Client: A leucine at the end of one target helix stands out, because the nanobody's CDR2 loop folds against it and hydrogen bonds to its backbone. The target is a response regulator transcription factor from Streptomyces, possibly just one domain of it.

The target sequence is: MDHPPVIDEVELRILRLLCEGLGEAAIGRRVGLGHRTVQRRMRNLMTRWQVSGRVALGARAQELGLLSASGKG

The starting nanobody is: EVQLVESGGGLVQAGGSLRLSCAASGFTAPIRITYWYRQAPGKEREWVAAIYGGGITDYADSVKGRFTISRDNSKNTVYLQMNSLKPEDTAVYYCNVLTLDDGGEADTYWGQGTQVTVSS

The predicted pose of the binder on its target:
Amino acid sequence: MDHPPVIDEVELRILRLLCEGLGEAAIGRRVGLGHRTVQRRMRNLMTRWQVSGRVALGARAQELGLLSASGKG
Amino acid sequence: EVQLVESGGGLVQAGGSLRLSCAASGFTAPIRITYWYRQAPGKEREWVAAIYGGGITDYADSVKGRFTISRDNSKNTVYLQMNSLKPEDTAVYYCNVLTLDDGGEADTYWGQGTQVTVSS
């Protein structure tokens, strides 16, 4: 398991759902993971990005351009 | 069909430069991250560089200051400029792409790789 700043597809899905306003248990149901696993993934991202809390985590994801608003039409 | 095609590899002497390309086609979901990885014979694959959807970049310590990742959105292509090459940079280089669509579906894709050989 690499520890560099690599984000995997699971973390990308977690970030999307977090920014849609879902709680960690609901996120877990959507991505097929336990509540505690979602919490751990989010804490790891917060540590890596040096942010505190769900709002800051979502803002950082948006700054990186991972979750751009849909232009799909 | 989704395709990632790496190119630009080859044989180069130590101290030289190469520019790798990763051309993406057929994607229906937005590309959120492009990574470069490399794998030398007998070694584990290792991360080299990242470019995020917003243009922020990051690098492994072993290549900082020598390699630059960049993107040309008009060509749907990501580049890895490799300068001051060393024999230990010899590897097959792979691009790796993560997508995320509006429905929240995420996928990952790998190219087939391009060989870089740095002679001393």

What surrounds that leucine?

Consultant: That is target L64. The site also includes L66 in the following loop, the stretch from P4 to D8, and a helix bearing E9, L12, R13 and R16. Numbering runs sequentially along each chain, with no antibody scheme. Every structure and outcome here comes from a prediction model, and no binding has been measured.

Client: In the binder's CDR1, R32 rests on target L12 and L66, near the like charge of R16. What does R32V do?

Consultant: The modelled interaction stays about the same, so the starting design stands. Valine touches both leucines, and binder A106 picks up L12. Removing the neighbouring positive charge brings no evident benefit.

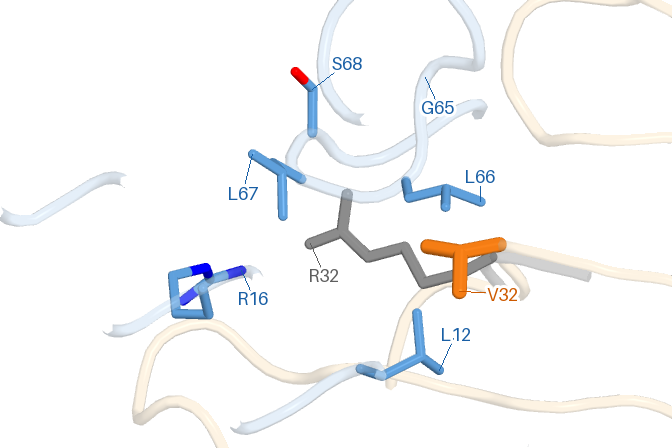
R32V near target L12, R16 and L66, with the old side chain gray, the new one orange and target residues blue. Only one of the repeated predictions is pictured each time, with dashes for its possible hydrogen bonds; the text counts only contacts that most of the models share.

Client: Binder Y35 lies against target V6 and hydrogen bonds to the backbone of I7. How about Y35T?

Consultant: That weakens the modelled interaction. Threonine only grazes V6 and loses the bond to I7, probably because its hydroxyl cannot reach as far. New contacts from binder L98 and T108 to target E9 do not compensate.

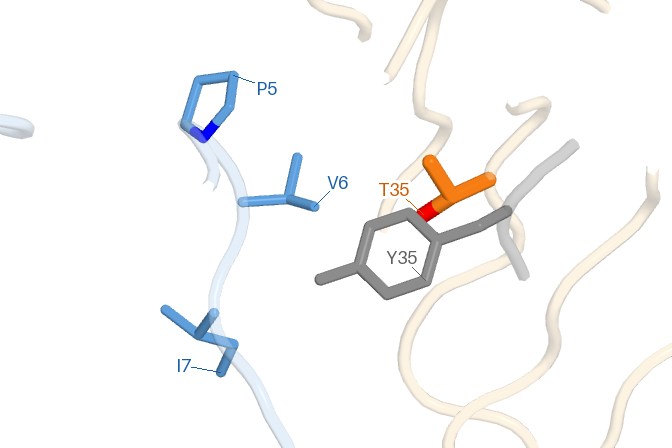
Y35T beside target P5, V6 and I7.

Client: In CDR3, L100 sits against target L12 and R16. What happens with L100Y?

Consultant: The modelled interaction gets far weaker. Tyrosine keeps both contacts and hydrogen bonds to the backbones of L12 and L66, while binder E105 forms a salt bridge with target R13. However, binder D101 and D102 lose their backbone bonds to R16, so the larger ring may be displacing the loop.

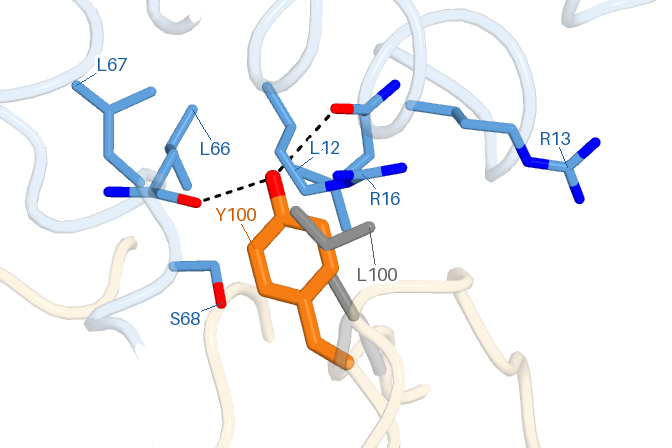
L100Y among target L12, R16 and L66.

Client: G54 in CDR2 makes a backbone-to-backbone hydrogen bond with target L64. And G54S?

Consultant: The modelled interaction gets stronger, making this the best design so far. Serine keeps that bond, nestles against L64 and adds side-chain hydrogen bonds to the backbones of target E63 and L64. A small hydroxyl plausibly suits a helix end, where backbone carbonyls often lack partners.

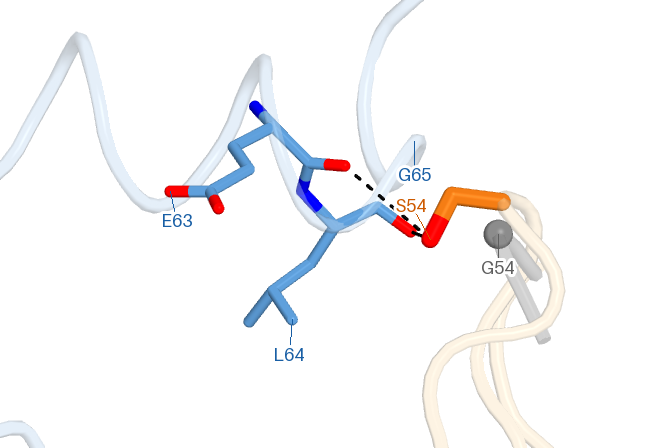
G54S next to target E63, L64 and G65.

Client: With that serine now bonded to target E63 and L64, what does S54Y give?

Consultant: There is no real change in the modelled interaction, and serine stays. Tyrosine gives up the hydrogen bonds but lies across E63, L64 and G65. Its broader contact may roughly repay the loss.

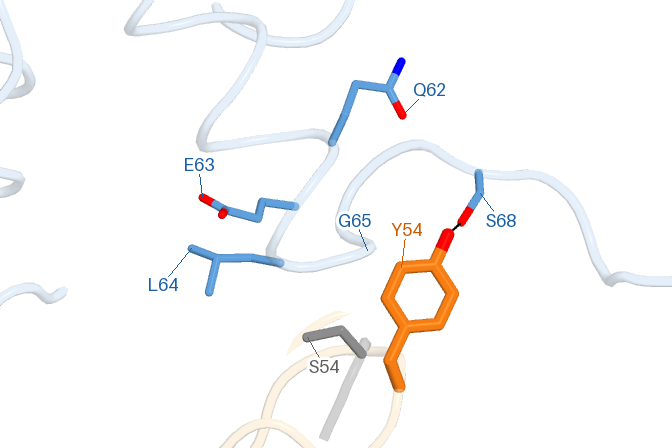
S54Y alongside target E63, L64 and G65.

Client: Binder L98 touches target I7, D8 and L12. How does L98R fare?

Consultant: It leaves the modelled interaction much weaker. Arginine bonds to the backbone of I7 but loses the leucine's packing. Binder R32 and L100 also come away from L12, and Y52 from L66. Despite the acidic D8 and E9 nearby, this spot appears to need a nonpolar side chain.

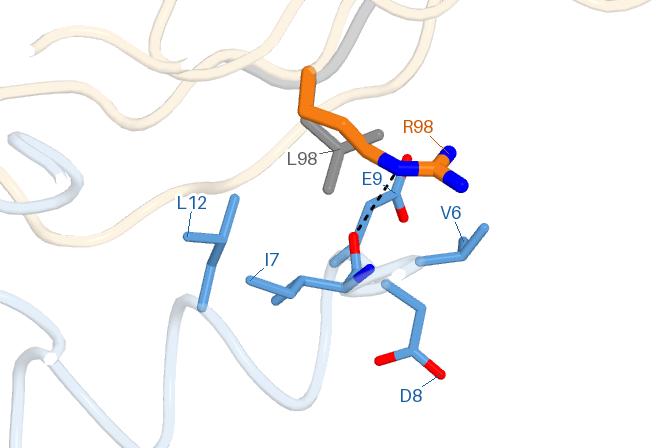
L98R near target I7, D8, E9 and L12.

Client: Back in CDR2, I56 leans on target E63 and L64. What about I56Q?

Consultant: A stronger modelled interaction results, and the design with G54S and I56Q becomes the best so far. Glutamine still touches L64 and hydrogen bonds to the backbone of E63, while binder S54 gives up its own bond there. The longer amide side chain may be better placed to serve that backbone.

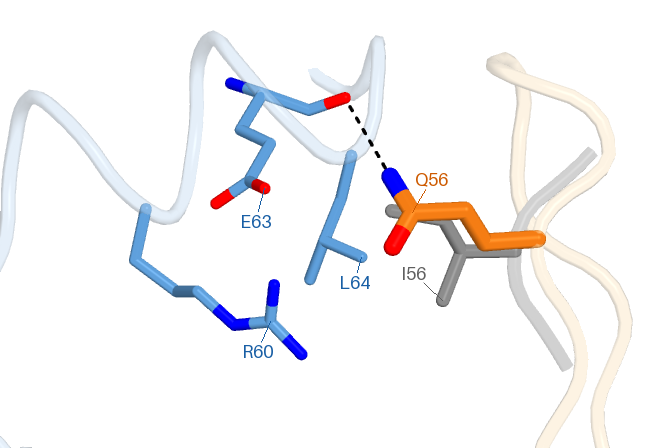
I56Q beside target R60, E63 and L64.

Client: On that design, what does Y35V do to the tyrosine's contact with target V6 and its bond to I7?

Consultant: The modelled interaction weakens. Valine touches V6 but cannot make the bond. Binder W47 also loses target P4 and P5, and binder D58 loses P5. Together with the threonine result, this suggests that tyrosine's reach helps hold the target's N-terminal stretch in place.

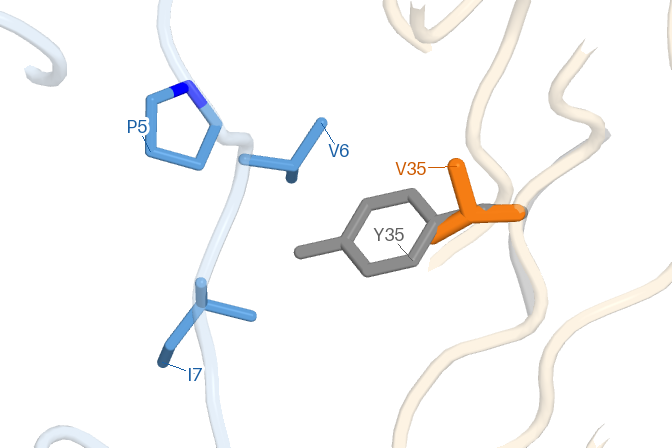
Y35V with target P5, V6 and I7.

Client: Binder Y52 packs against both target L64 and L66. What follows from Y52S?

Consultant: The modelled interaction becomes far weaker, and the complex has no reliable predicted arrangement. I therefore cannot describe new contacts. Serine presumably leaves uncovered the hydrophobic surface that the ring occupies.

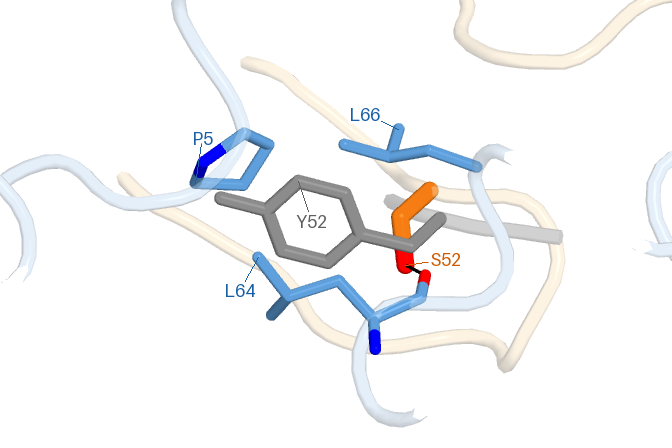
Y52S near target P5, L64 and L66.

Client: L100 still rests on target L12 and R16. How does L100Y behave with both CDR2 mutations present?

Consultant: Here too the modelled interaction is much weaker. Tyrosine again bonds to the backbones of L12 and L66, but binder Y52 loses L66 and D58 loses P5. The lost contacts differ between the two attempts, yet both fit a ring too bulky for this spot, whatever hydrogen bonds it adds.

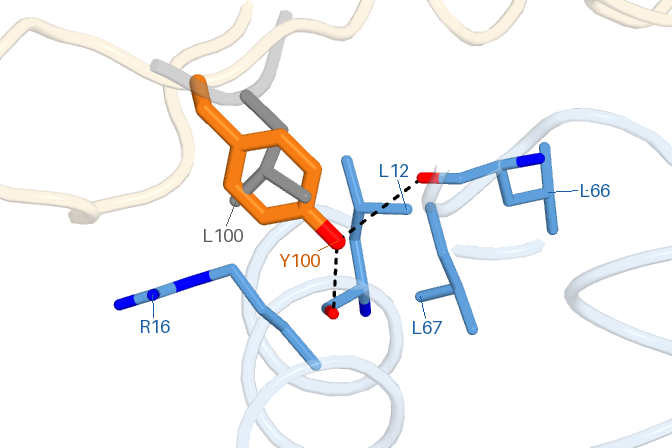
L100Y against target L12, R16 and L66.

Client: I33 in CDR1 contacts target I7 and L66. What comes of I33L?

Consultant: The swap makes the modelled interaction weaker. Leucine keeps both contacts and reaches L12, but binder Y52 loses L66 and A106 loses L12. Moving the side chain's branch point probably disturbs how its neighbours fit.

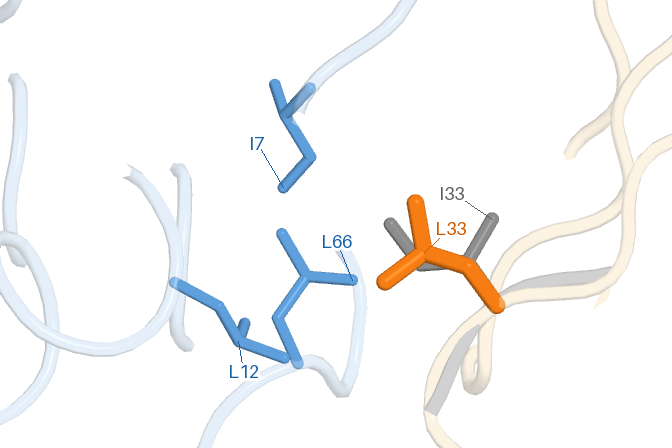
I33L among target I7, L12 and L66.

Client: Binder G104 hydrogen bonds to target R13 through its backbone. Does G104Q change anything?

Consultant: The modelled interaction holds about level, so glycine stays. Glutamine retains the bond and reaches target L17 and R30. Binder D102 regains a backbone bond to R16, among other shifts, while A106 loses L12. The added contacts may be too peripheral to matter.

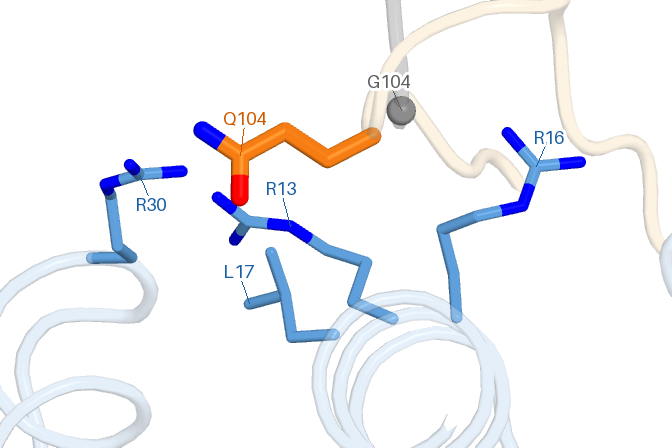
G104Q near target R13, R16, L17 and R30.

Client: R32 remains on target L12 and L66, close to R16. What does R32M do?

Consultant: With methionine, the modelled interaction gets weaker. It touches both leucines and removes the like-charge pairing, and binder D102 bonds to R16. The contacts do not explain the decline, especially as valine is tolerated in the starting design.

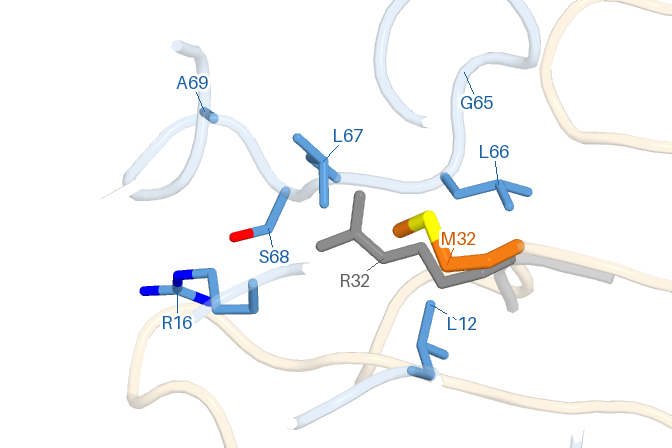
R32M beside target L12, R16 and L66.

Client: S54 now touches target L64 and bonds to it through both backbone and side chain. What if it reverts, with S54G?

Consultant: The modelled interaction is weaker for it. Only the backbone-to-backbone bond survives, and binder A106 loses L12. Serine therefore seems to contribute even with Q56 present.

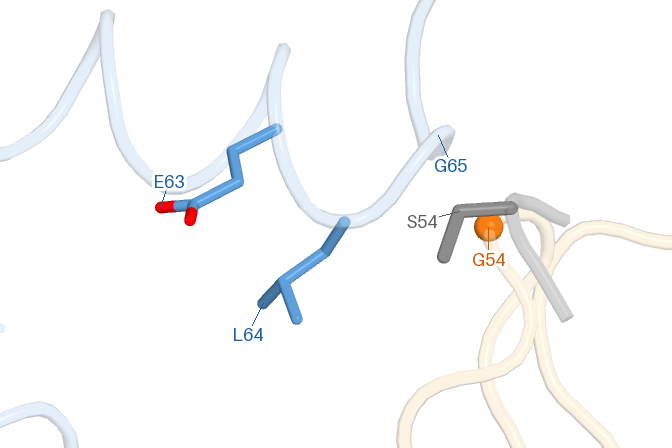
S54G by target E63, L64 and G65.

Client: Binder E105 just brushes target R13. How does E105Q turn out?

Consultant: It makes little difference to the modelled interaction and is not kept. Glutamine finds no lasting contact with the target, which suggests that the glutamate's charge does little here.

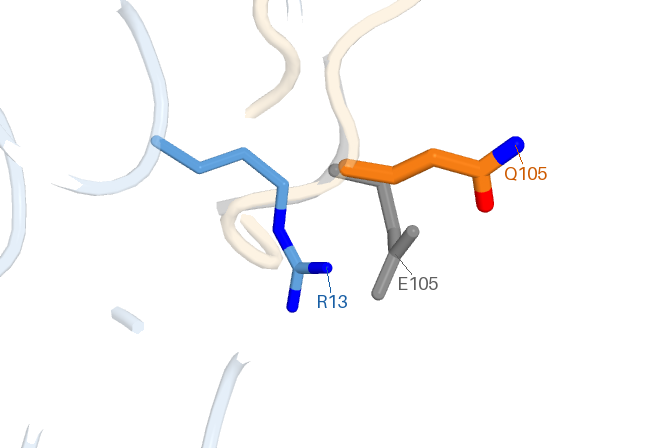
E105Q near target R13.

Client: What about S54K, replacing the serine that packs against and bonds to target L64?

Consultant: That mutation weakens the modelled interaction. Lysine keeps the backbone-to-backbone bond, touches L64 and G65, and bonds to the backbone of target Q62, but serine's side-chain bond to L64 is gone. Size alone is an unlikely cause, given tyrosine's result. A flexible, charged chain may repay that loss less well than a ring.

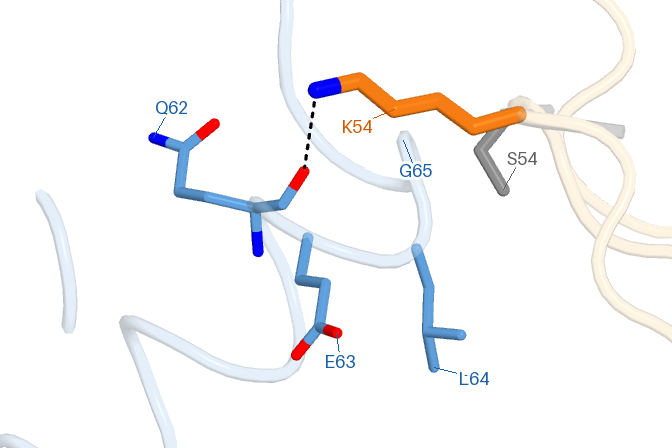
S54K alongside target Q62, E63, L64 and G65.

Client: G104 has only its backbone bond to target R13. What does G104L bring?

Consultant: The modelled interaction is essentially unchanged, and glycine again remains. Leucine keeps the bond and lies against target R13, R16 and L17. Binder R32 and D102 gain hydrogen bonds, while A106 loses L12. As with glutamine, there seems to be room for a side chain but little reward.

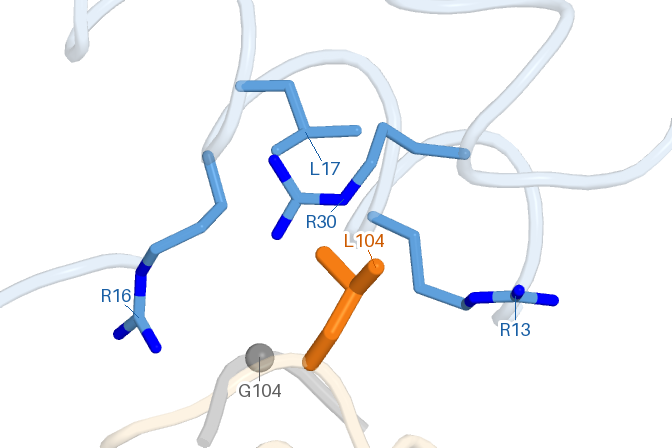
G104L among target R13, R16, L17 and R30.

Client: Y52 spans target L64 and L66. How does Y52R do?

Consultant: Arginine makes the modelled interaction far weaker, with no dependable placement of the binder on the target. Since both a short polar residue and a long charged one fare badly, the leucines probably need the ring's broad nonpolar face.

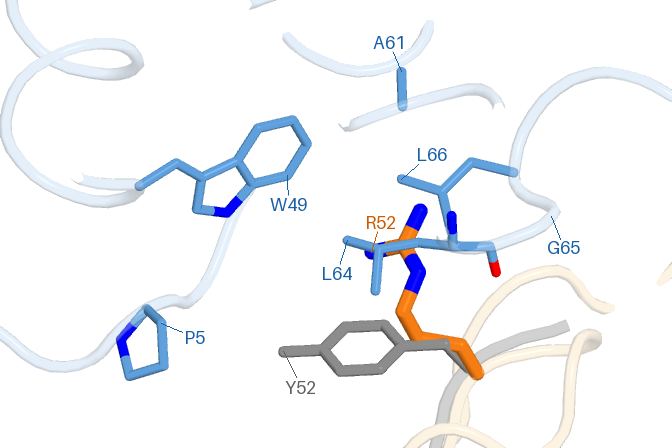
Y52R laid onto the earlier design's pose, near target P5, L64 and L66.

Client: I33 sits against target I7 and L66. What is the effect of I33M?

Consultant: The modelled interaction weakens sharply. Like leucine, methionine touches I7, L12 and L66, while binder A106 loses L12. Isoleucine's compact, beta-branched shape seems to fit best, though the contacts do not show why methionine costs so much.

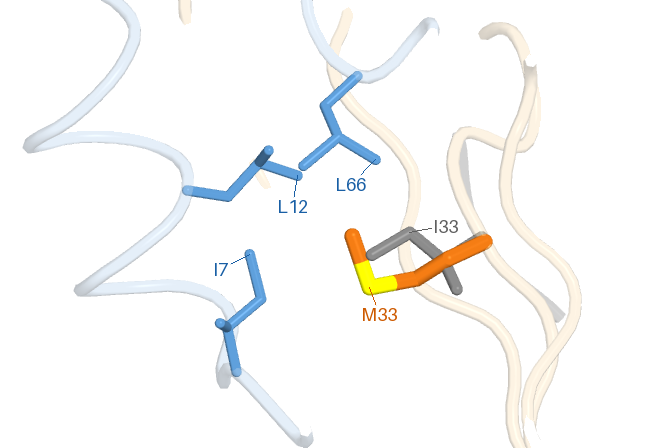
I33M with target I7, L12 and L66.

Client: Which design comes out best overall?

Consultant: The one carrying G54S and I56Q. Its modelled interaction is stronger than the starting nanobody's, and its interface is predicted with confidence.

Its sequence is: EVQLVESGGGLVQAGGSLRLSCAASGFTAPIRITYWYRQAPGKEREWVAAIYGSGQTDYADSVKGRFTISRDNSKNTVYLQMNSLKPEDTAVYYCNVLTLDDGGEADTYWGQGTQVTVSS

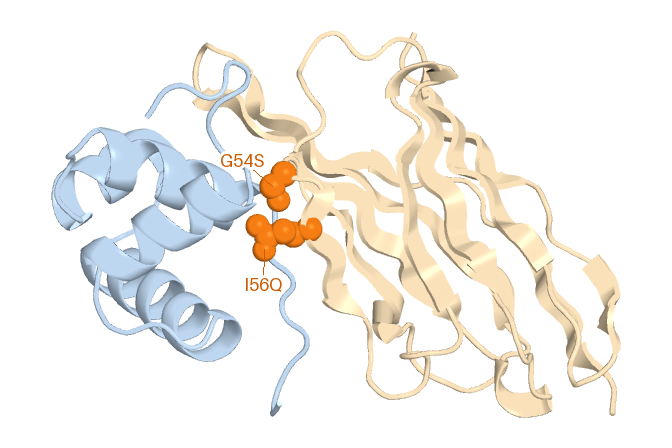
The whole final complex, with the target pale blue, the binder pale orange and the side chains changed by G54S and I56Q as orange spheres.

Client: So what does this target want from a binder?

Consultant: The predictions favor closely fitted hydrophobic side chains over target I7, L12, L64 and L66. That means binder I33, L98 and L100, with the aromatic Y52 across L64 and L66. They also favor Y35, which reaches the backbone of target I7, while W47, never varied, covers P4 to V6. At the helix end, neutral hydrogen-bond donors do best, with binder S54 meeting the backbone of target L64 and Q56 that of E63.

Binder positions 104 and 105 tolerate the mutations tried without gain, and position 32 gives mixed results. The predictions argue against positive charge at 52, 54 or 98, shortening 35 or 52, reshaping 33, and a tyrosine at 100. An extra hydrogen bond is unlikely to help if it comes at the cost of the surrounding hydrophobic fit.